# Mutational analysis of a nanobody against a CSD domain-containing protein

The target is a CSD domain-containing protein from an Acidobacteriota bacterium.

Target sequence: MKDSGFVKALKDMNLRYPEGKITNFFPEKGYGFITNQKGEKIFFFLPEVDTMGCRIEDIRKGMRVGYDVSLTAKGRRISRMKILSEH

Starting nanobody, numbered sequentially along the chain: QVQLVESGGGLVQAGGSLRLSCAASGFSVSGSRSRWYRQAPGKEREWVAAIYGARGYTYYADSVKGRFTISRDNAKNTVYLQMNSLKPEDTAVYYCNVKHFLGRYSSDTYWGQGTQVTVSA

Predicted starting complex, target first:
Amino acid sequence: MKDSGFVKALKDMNLRYPEGKITNFFPEKGYGFITNQKGEKIFFFLPEVDTMGCRIEDIRKGMRVGYDVSLTAKGRRISRMKILSEH
Amino acid sequence: QVQLVESGGGLVQAGGSLRLSCAASGFSVSGSRSRWYRQAPGKEREWVAAIYGARGYTYYADSVKGRFTISRDNAKNTVYLQMNSLKPEDTAVYYCNVKHFLGRYSSDTYWGQGTQVTVSA
Repeated sequence: MKDSGFVKALKDMNLRYPEGKITNFFPEKGYGFITNQKGEKIFFFLPEVDTMGCRIEDIRKGMRVGYDVSLTAKGRRISRMKILSEH
Repeated sequence: QVQLVESGGGLVQAGGSLRLSCAASGFSVSGSRSRWYRQAPGKEREWVAAIYGARGYTYYADSVKGRFTISRDNAKNTVYLQMNSLKPEDTAVYYCNVKHFLGRYSSDTYWGQGTQVTVSA
């Protein structure tokens, strides 16, 4: 089963993803934060995130990302992210 | 032809152990992103464990920490889930999920057919 259809659908819909910057990432723990343009920090835990083709080695503090959130019992958490700062 | 074949499931008594295997063919698991999921009847599929990247960072759901270990053997092109101290709540079909990176903009994600784990009280 392939996951590539979701990425293509996002491009085809020409959707505006909310954008932010990875402000913390701890690969040994698997979590980090995205700070959006409003200054809000949104938690991510990589096993819960669809990173849409990026490898863990590609995830670094300071990268611009497009993201999606879901509302959980613990609040808003990142559900999907795409690295935007690569060429 | 890409395939993921899970094996190692079965019936075991509570407190017992099983080792699940996810053997890949048609691509290399080295440097991949591999995850195990499980789904019990009438419940949503849930993530269990993951092994990421060439360094092999490992992550676990809280419900299995200390009992389950994910590992990868690149020479055998296989991902494993060692399950110890099994509980009836661990009863589920276990699925492996592997993301294979093809390049900067391209990756494929594959699922196995699943292997049944049943833990009796």

All structures and outcomes described here are computed predictions, not measurements.

## 1. R to W at position 55

Mutating R to W at position 55, in the binder's CDR2, greatly worsens predicted affinity. The arginine only grazes target E57, yet with tryptophan the nanobody cannot be placed reliably. So slight a contact does not explain the loss, although removing a positive charge near the glutamate may contribute. The starting design remains the incumbent, the best design so far.

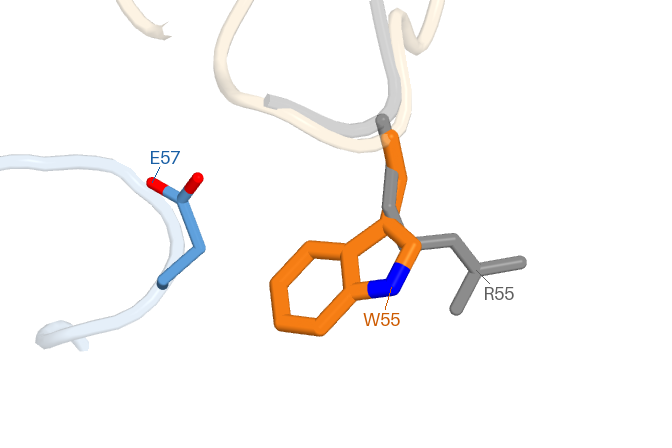
R to W at position 55 beside target E57, with the old side chain in gray, the new one in orange and the target in blue. Each close-up shows one of several predicted models, with close polar atoms joined by dashes; the text follows the consensus of the predictions, so the two can differ.

## 2. R to L at position 104

With R to L at position 104, in CDR3, modelled binding weakens relative to the incumbent. The arginine forms a salt bridge with target E86, whereas leucine rests against target D58, and binder Y105 now meets target S85. This packing apparently does not repay the loss of charge among acidic neighbors.

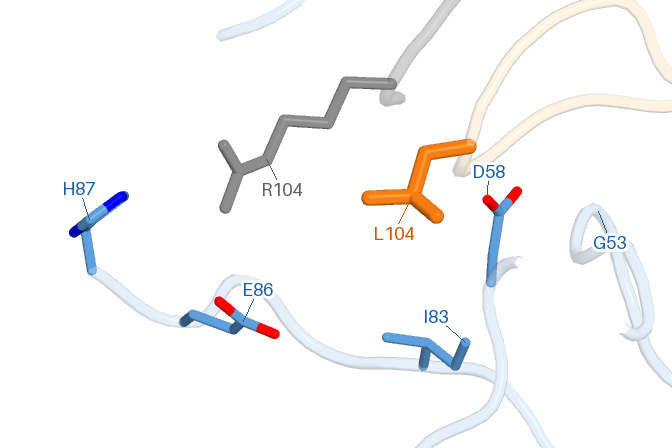
R to L at position 104, with target D58, E86 and H87.

## 3. Y to L at position 57

In silico, Y to L at position 57 should sharply lower affinity. The CDR2 tyrosine lies against target P27, E28 and I56, and the leucine variant has no dependable binding mode. A smaller, branched side chain probably cannot span these residues as the flat ring does.

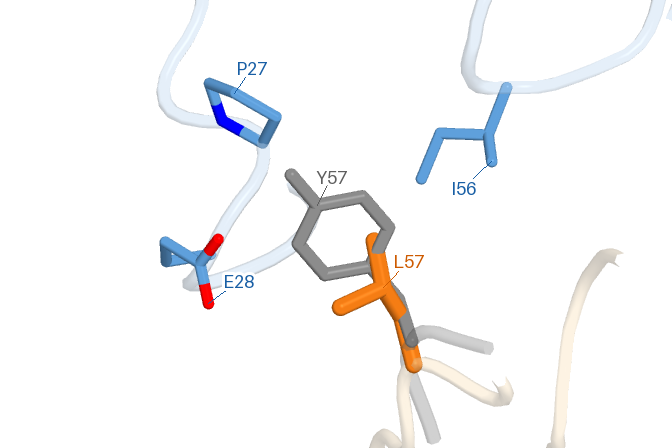
Y to L at position 57, with target P27, E28 and I56.

## 4. R to M at position 104

For R to M at position 104, the prediction is worse binding. Methionine is long and flexible but cannot form the salt bridge with target E86, and the resulting complex is uncertain. As with leucine, the missing charge is a plausible cause.

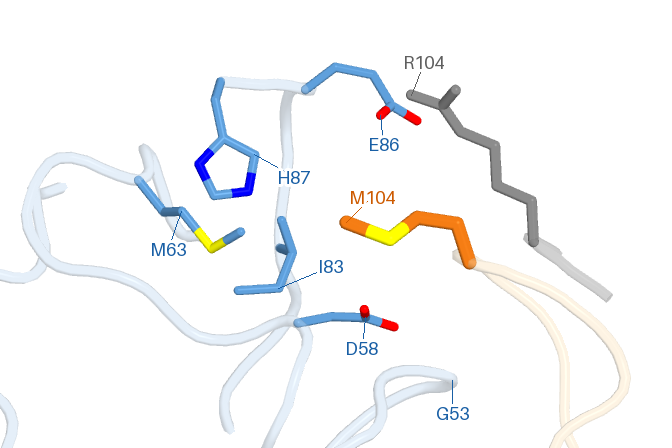
R to M at position 104, with target D58, M63 and E86.

## 5. R to K at position 104

After R to K at position 104, computed binding shows little movement either way. Lysine gives up the bridge to target E86 and only brushes target G53, C54 and D58. Since both neutral replacements fare worse, positive charge here seems to matter more than that particular ion pair. The incumbent keeps its arginine.

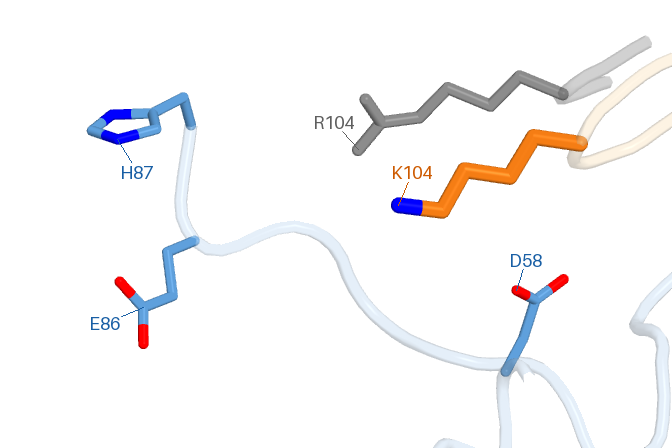
R to K at position 104, with target D58, E86 and H87.

## 6. Y to W at position 59

The variant with Y to W at position 59 is expected to bind far more weakly than the incumbent. This CDR2 tyrosine hydrogen-bonds to the backbone of target P27 and fits against target K29, G30, F45 and P47. Tryptophan yields no trustworthy complex, perhaps because it lacks the hydroxyl and is too broad for the site.

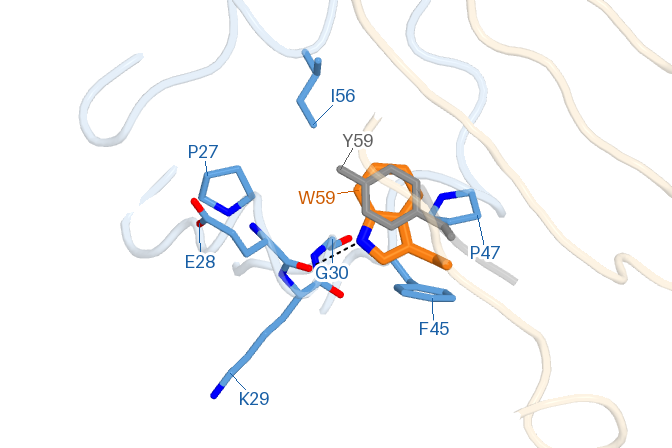
Y to W at position 59, with target P27, K29, G30, F45 and P47.

## 7. R to Y at position 35

Mutating R to Y at position 35, in CDR1, worsens predicted affinity. Arginine hydrogen-bonds to the backbone of target L46 and V49, a role suited to its reach and several donor groups. Tyrosine merely skims target P47. A salt bridge appears between binder K99 and target D50, but seemingly does not compensate.

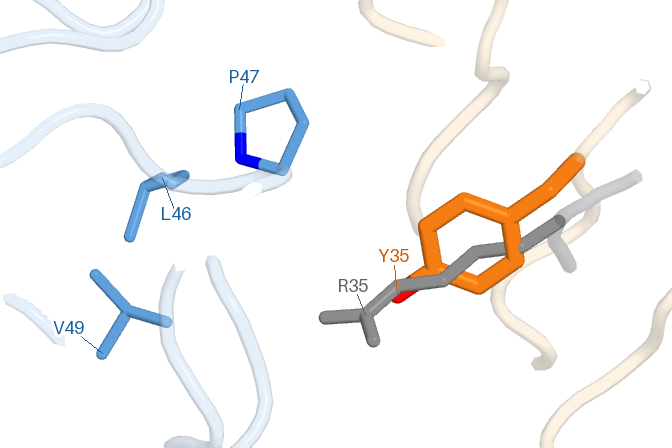
R to Y at position 35, with target L46, P47 and V49.

## 8. D to E at position 108

With D to E at position 108, in CDR3, modelled binding is essentially unchanged. Aspartate packs against target K2 and pairs with its charge, while the longer glutamate finds no lasting partner. Binder K99 gains a salt bridge with target D50, so either the changes offset each other or the original pair contributes little. The mutation is not kept.

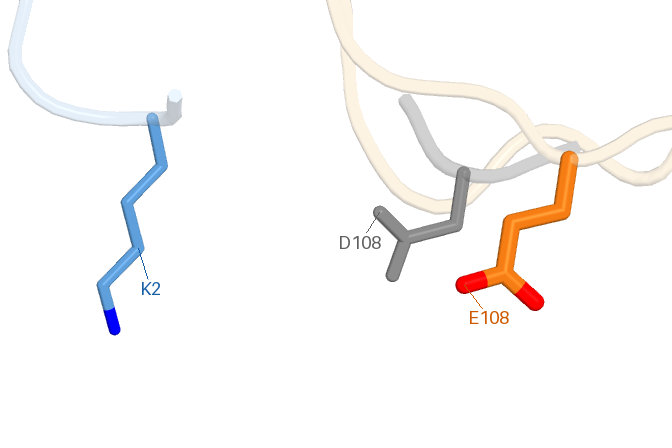
D to E at position 108, with target K2.

## 9. Y to G at position 105

In silico, Y to G at position 105 should raise affinity. The tyrosine has no stable contact with the target, and glycine only grazes target G53. The gains lie elsewhere in CDR3, where binder K99 and S107 both form hydrogen bonds to the backbone of target M52. Glycine permits backbone conformations that other residues disfavor, which may let the loop settle against the target. This variant becomes the incumbent.

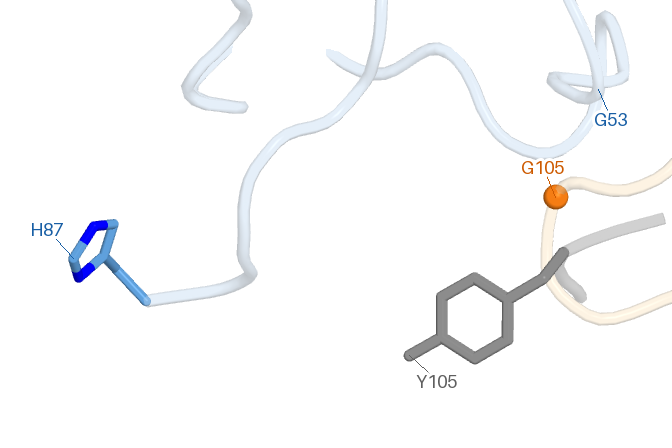
Y to G at position 105, with target G53 and H87.

## 10. Y to H at position 57

For Y to H at position 57, the prediction is much worse binding. Where tyrosine covers target P27, E28 and I56, the smaller and more polar histidine leaves the binder without a reliable placement. Together with the leucine result, this suggests that neither hydrophobicity nor aromaticity alone suffices.

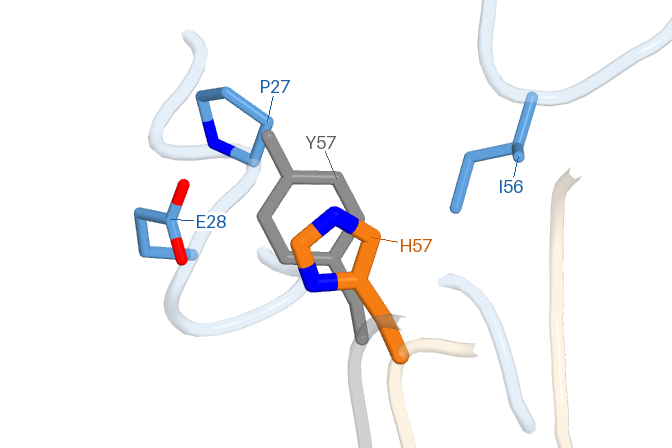
Y to H at position 57, with target P27, E28 and I56.

## 11. Y to L at position 52

After Y to L at position 52, in CDR2, computed binding falls below that of the incumbent. Tyrosine packs against target L46 and I56 and hydrogen-bonds to the backbone of the former. Leucine keeps the packing and adds target P47, but cannot make the bond.

Nearby, binder R35 loses its contacts with target L46, P47 and V49, while binder R33 takes over the backbone bonds and binder A50 meets target P47. Amid this rearrangement, no single contact accounts for the decline.

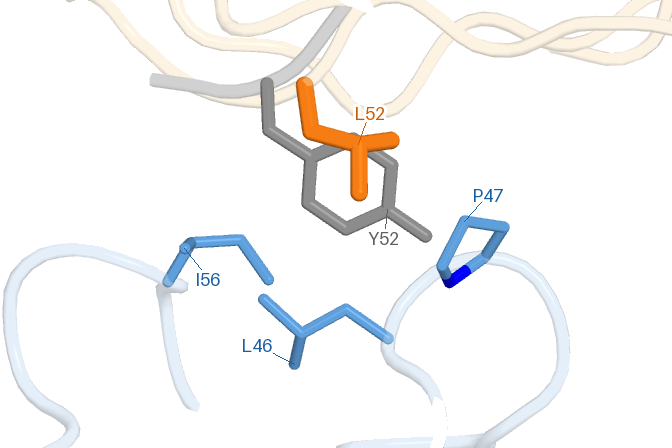
Y to L at position 52, with target L46, P47 and I56.

## 12. G to V at position 105

The variant with G to V at position 105 is expected to bind far more weakly than the incumbent. Glycine makes only glancing contact with target G53, yet valine gives no credible complex. Its β-branched side chain restricts the backbone, consistent with a loop that benefits from flexibility or minimal bulk here.

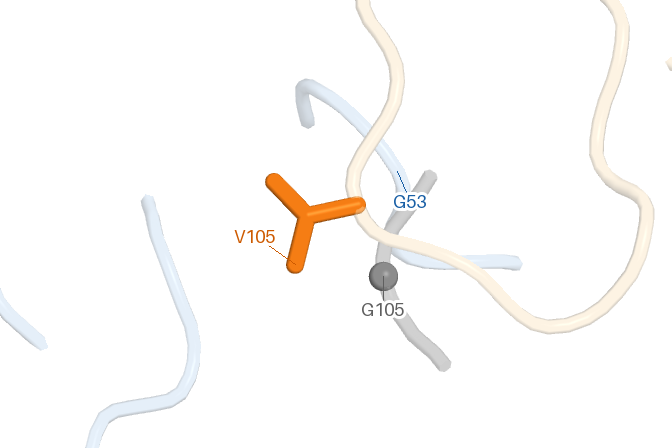
G to V at position 105, laid onto the earlier design's pose, with target G53.

## 13. Y to W at position 59

Mutating Y to W at position 59, now with binder G105 present, again greatly worsens predicted affinity. Tyrosine still bonds to the backbone of target P27 and contacts target K29, G30 and P47, while tryptophan leaves the binding mode unresolved. The change in CDR3 does not appear to relax this requirement.

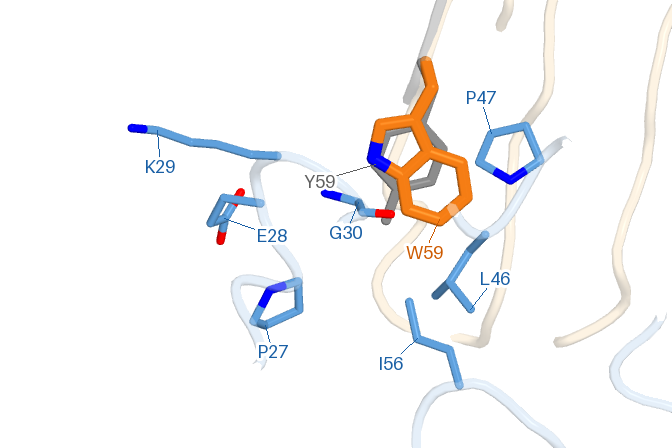
Y to W at position 59, with target P27, K29, G30 and P47.

## 14. R to D at position 33

With R to D at position 33, in CDR1, modelled binding improves. The arginine hydrogen-bonds to target T51 in the starting design but has no steady partner in the incumbent, and aspartate has none either. Binder K99 gains a hydrogen bond to target T51, while binder R35 loses its contacts with target L46, P47 and V49.

These contacts do not clearly explain the gain. One possibility is reduced repulsion among the binder's positive residues. D33 joins G105 in the new incumbent.

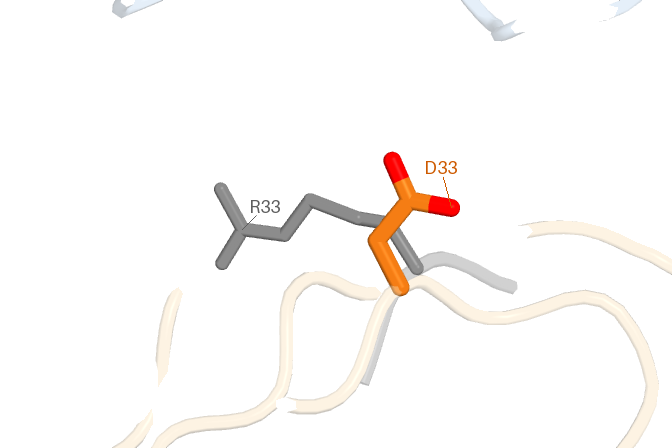
R to D at position 33, with no target residue close enough to be drawn.

## 15. Y to F at position 52

In silico, Y to F at position 52 should raise affinity. In this incumbent the tyrosine packs against target L46 and I56 but no longer makes its hydrogen bond, so the hydroxyl is probably dispensable. Phenylalanine retains both contacts and adds target P47. Binder R35 also returns, bonding to the backbone of target L46 and P47 and resting on the proline.

The contrast with leucine suggests that this hydrophobic patch prefers a ring, although the two mutations are made in different backgrounds. F52 is carried forward.

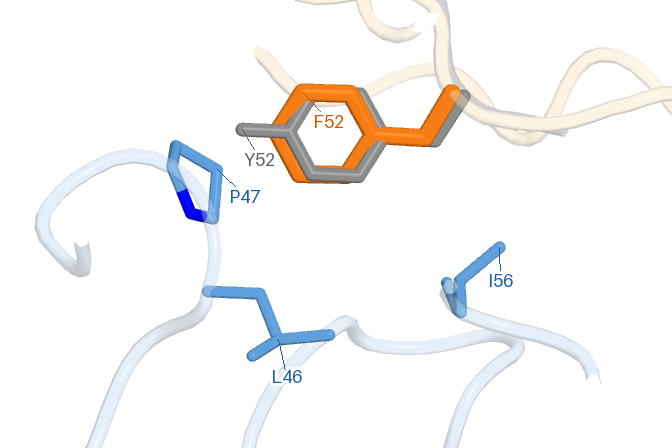
Y to F at position 52, with target L46, P47 and I56.

## 16. A to S at position 54

For A to S at position 54, in CDR2, the prediction is little or no change. Both residues hydrogen-bond to target E57 through their own backbone, which may explain why either small side chain serves. Binder R35 loses its packing against target P47 at no evident cost. Alanine is retained.

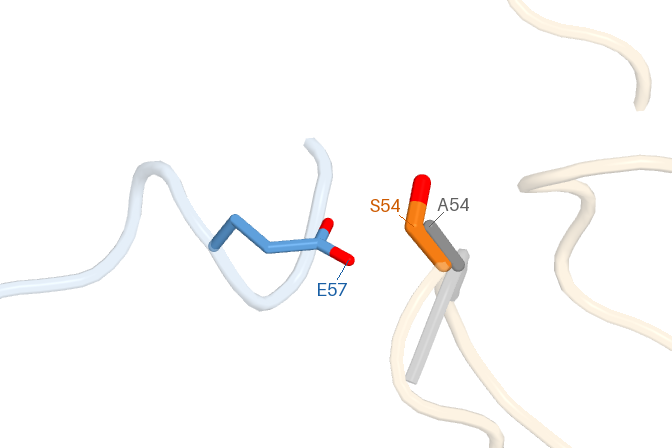
A to S at position 54, with target E57.

## 17. Y to L at position 59

After Y to L at position 59, computed binding drops steeply. Leucine still contacts target K29, G30 and P47, but the bond to the backbone of target P27 passes to binder Y57, which leaves target I56. Binder D33 now packs against that isoleucine and bonds to its backbone, while binder A50 and F52 lose target P47 and L46, respectively. Given the tryptophan results, tyrosine's shape and hydroxyl together appear to keep CDR2 seated.

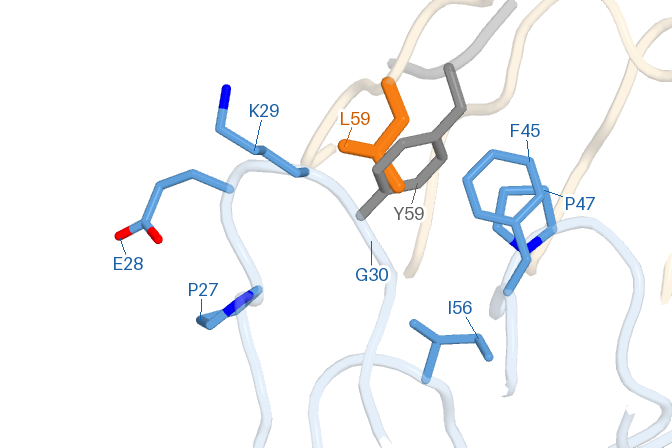
Y to L at position 59, with target P27, K29, G30, P47 and I56.

## 18. D to A at position 108

The variant with D to A at position 108 is expected to bind about as strongly as the incumbent. The aspartate no longer pairs with target K2 in this background, and alanine likewise makes no persistent contact. As with glutamate, the position seems tolerant, and the incumbent stands.

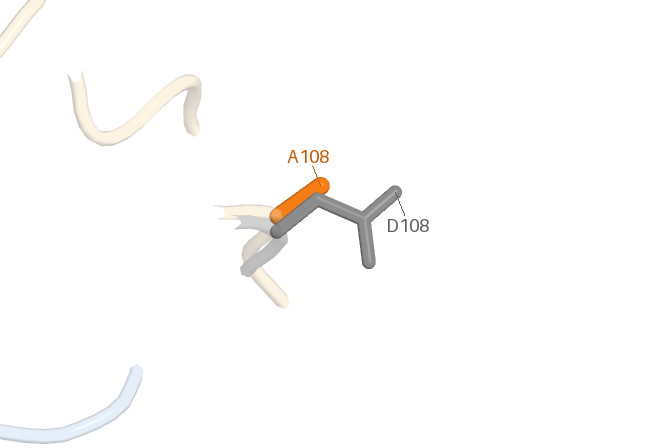
D to A at position 108, with no target residue close enough to be drawn.

## The final design and the target's preferences

The best design is that of step 15, combining R to D at position 33, Y to F at position 52 and Y to G at position 105. It is predicted to bind far better than the starting nanobody, and its interface is modelled with confidence.

Final sequence: QVQLVESGGGLVQAGGSLRLSCAASGFSVSGSDSRWYRQAPGKEREWVAAIFGARGYTYYADSVKGRFTISRDNAKNTVYLQMNSLKPEDTAVYYCNVKHFLGRGSSDTYWGQGTQVTVSA

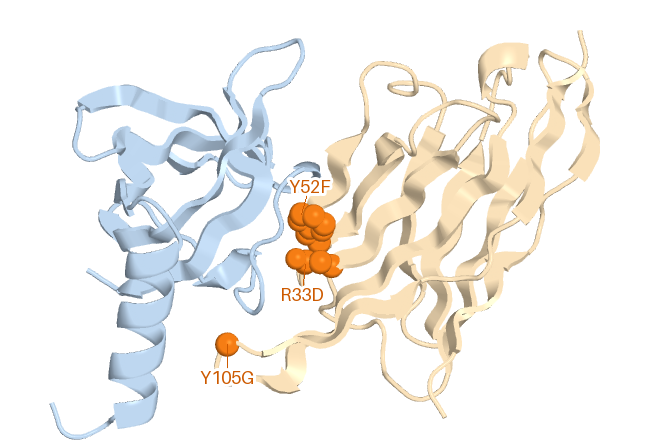
The final complex, with the target in pale blue, the binder in pale orange and the side chains that differ from the start as orange spheres.

The predictions favor a binder with an aromatic face. Its F52 covers target L46, P47 and I56, and its Y57 spans target P27, E28 and I56. Binder Y59 combines packing with a hydrogen bond to the backbone of target P27. Framework W47 lies against target F45 and P47, binder A50 against target P47, and binder F101 against target G53, C54 and R55, although these binder positions are untested.

Around this face, the predictions favor hydrogen bonds to the target's backbone. Binder R35 supplies them to target L46, P47 and V49, and binder K99 and S107 to target M52, with the lysine also pairing with target D50. Elsewhere in the binder, the preferred choices are glycine at 105, aspartate over arginine at 33 and, at least in the starting background, a positive charge at 104. Position 54 accepts alanine or serine, and position 108 is permissive.

The mutations to avoid, on these predictions, are tryptophan at 55 or 59, leucine at 52, 57 or 59, histidine at 57, tyrosine at 35, valine at 105 and neutral hydrophobic residues at 104.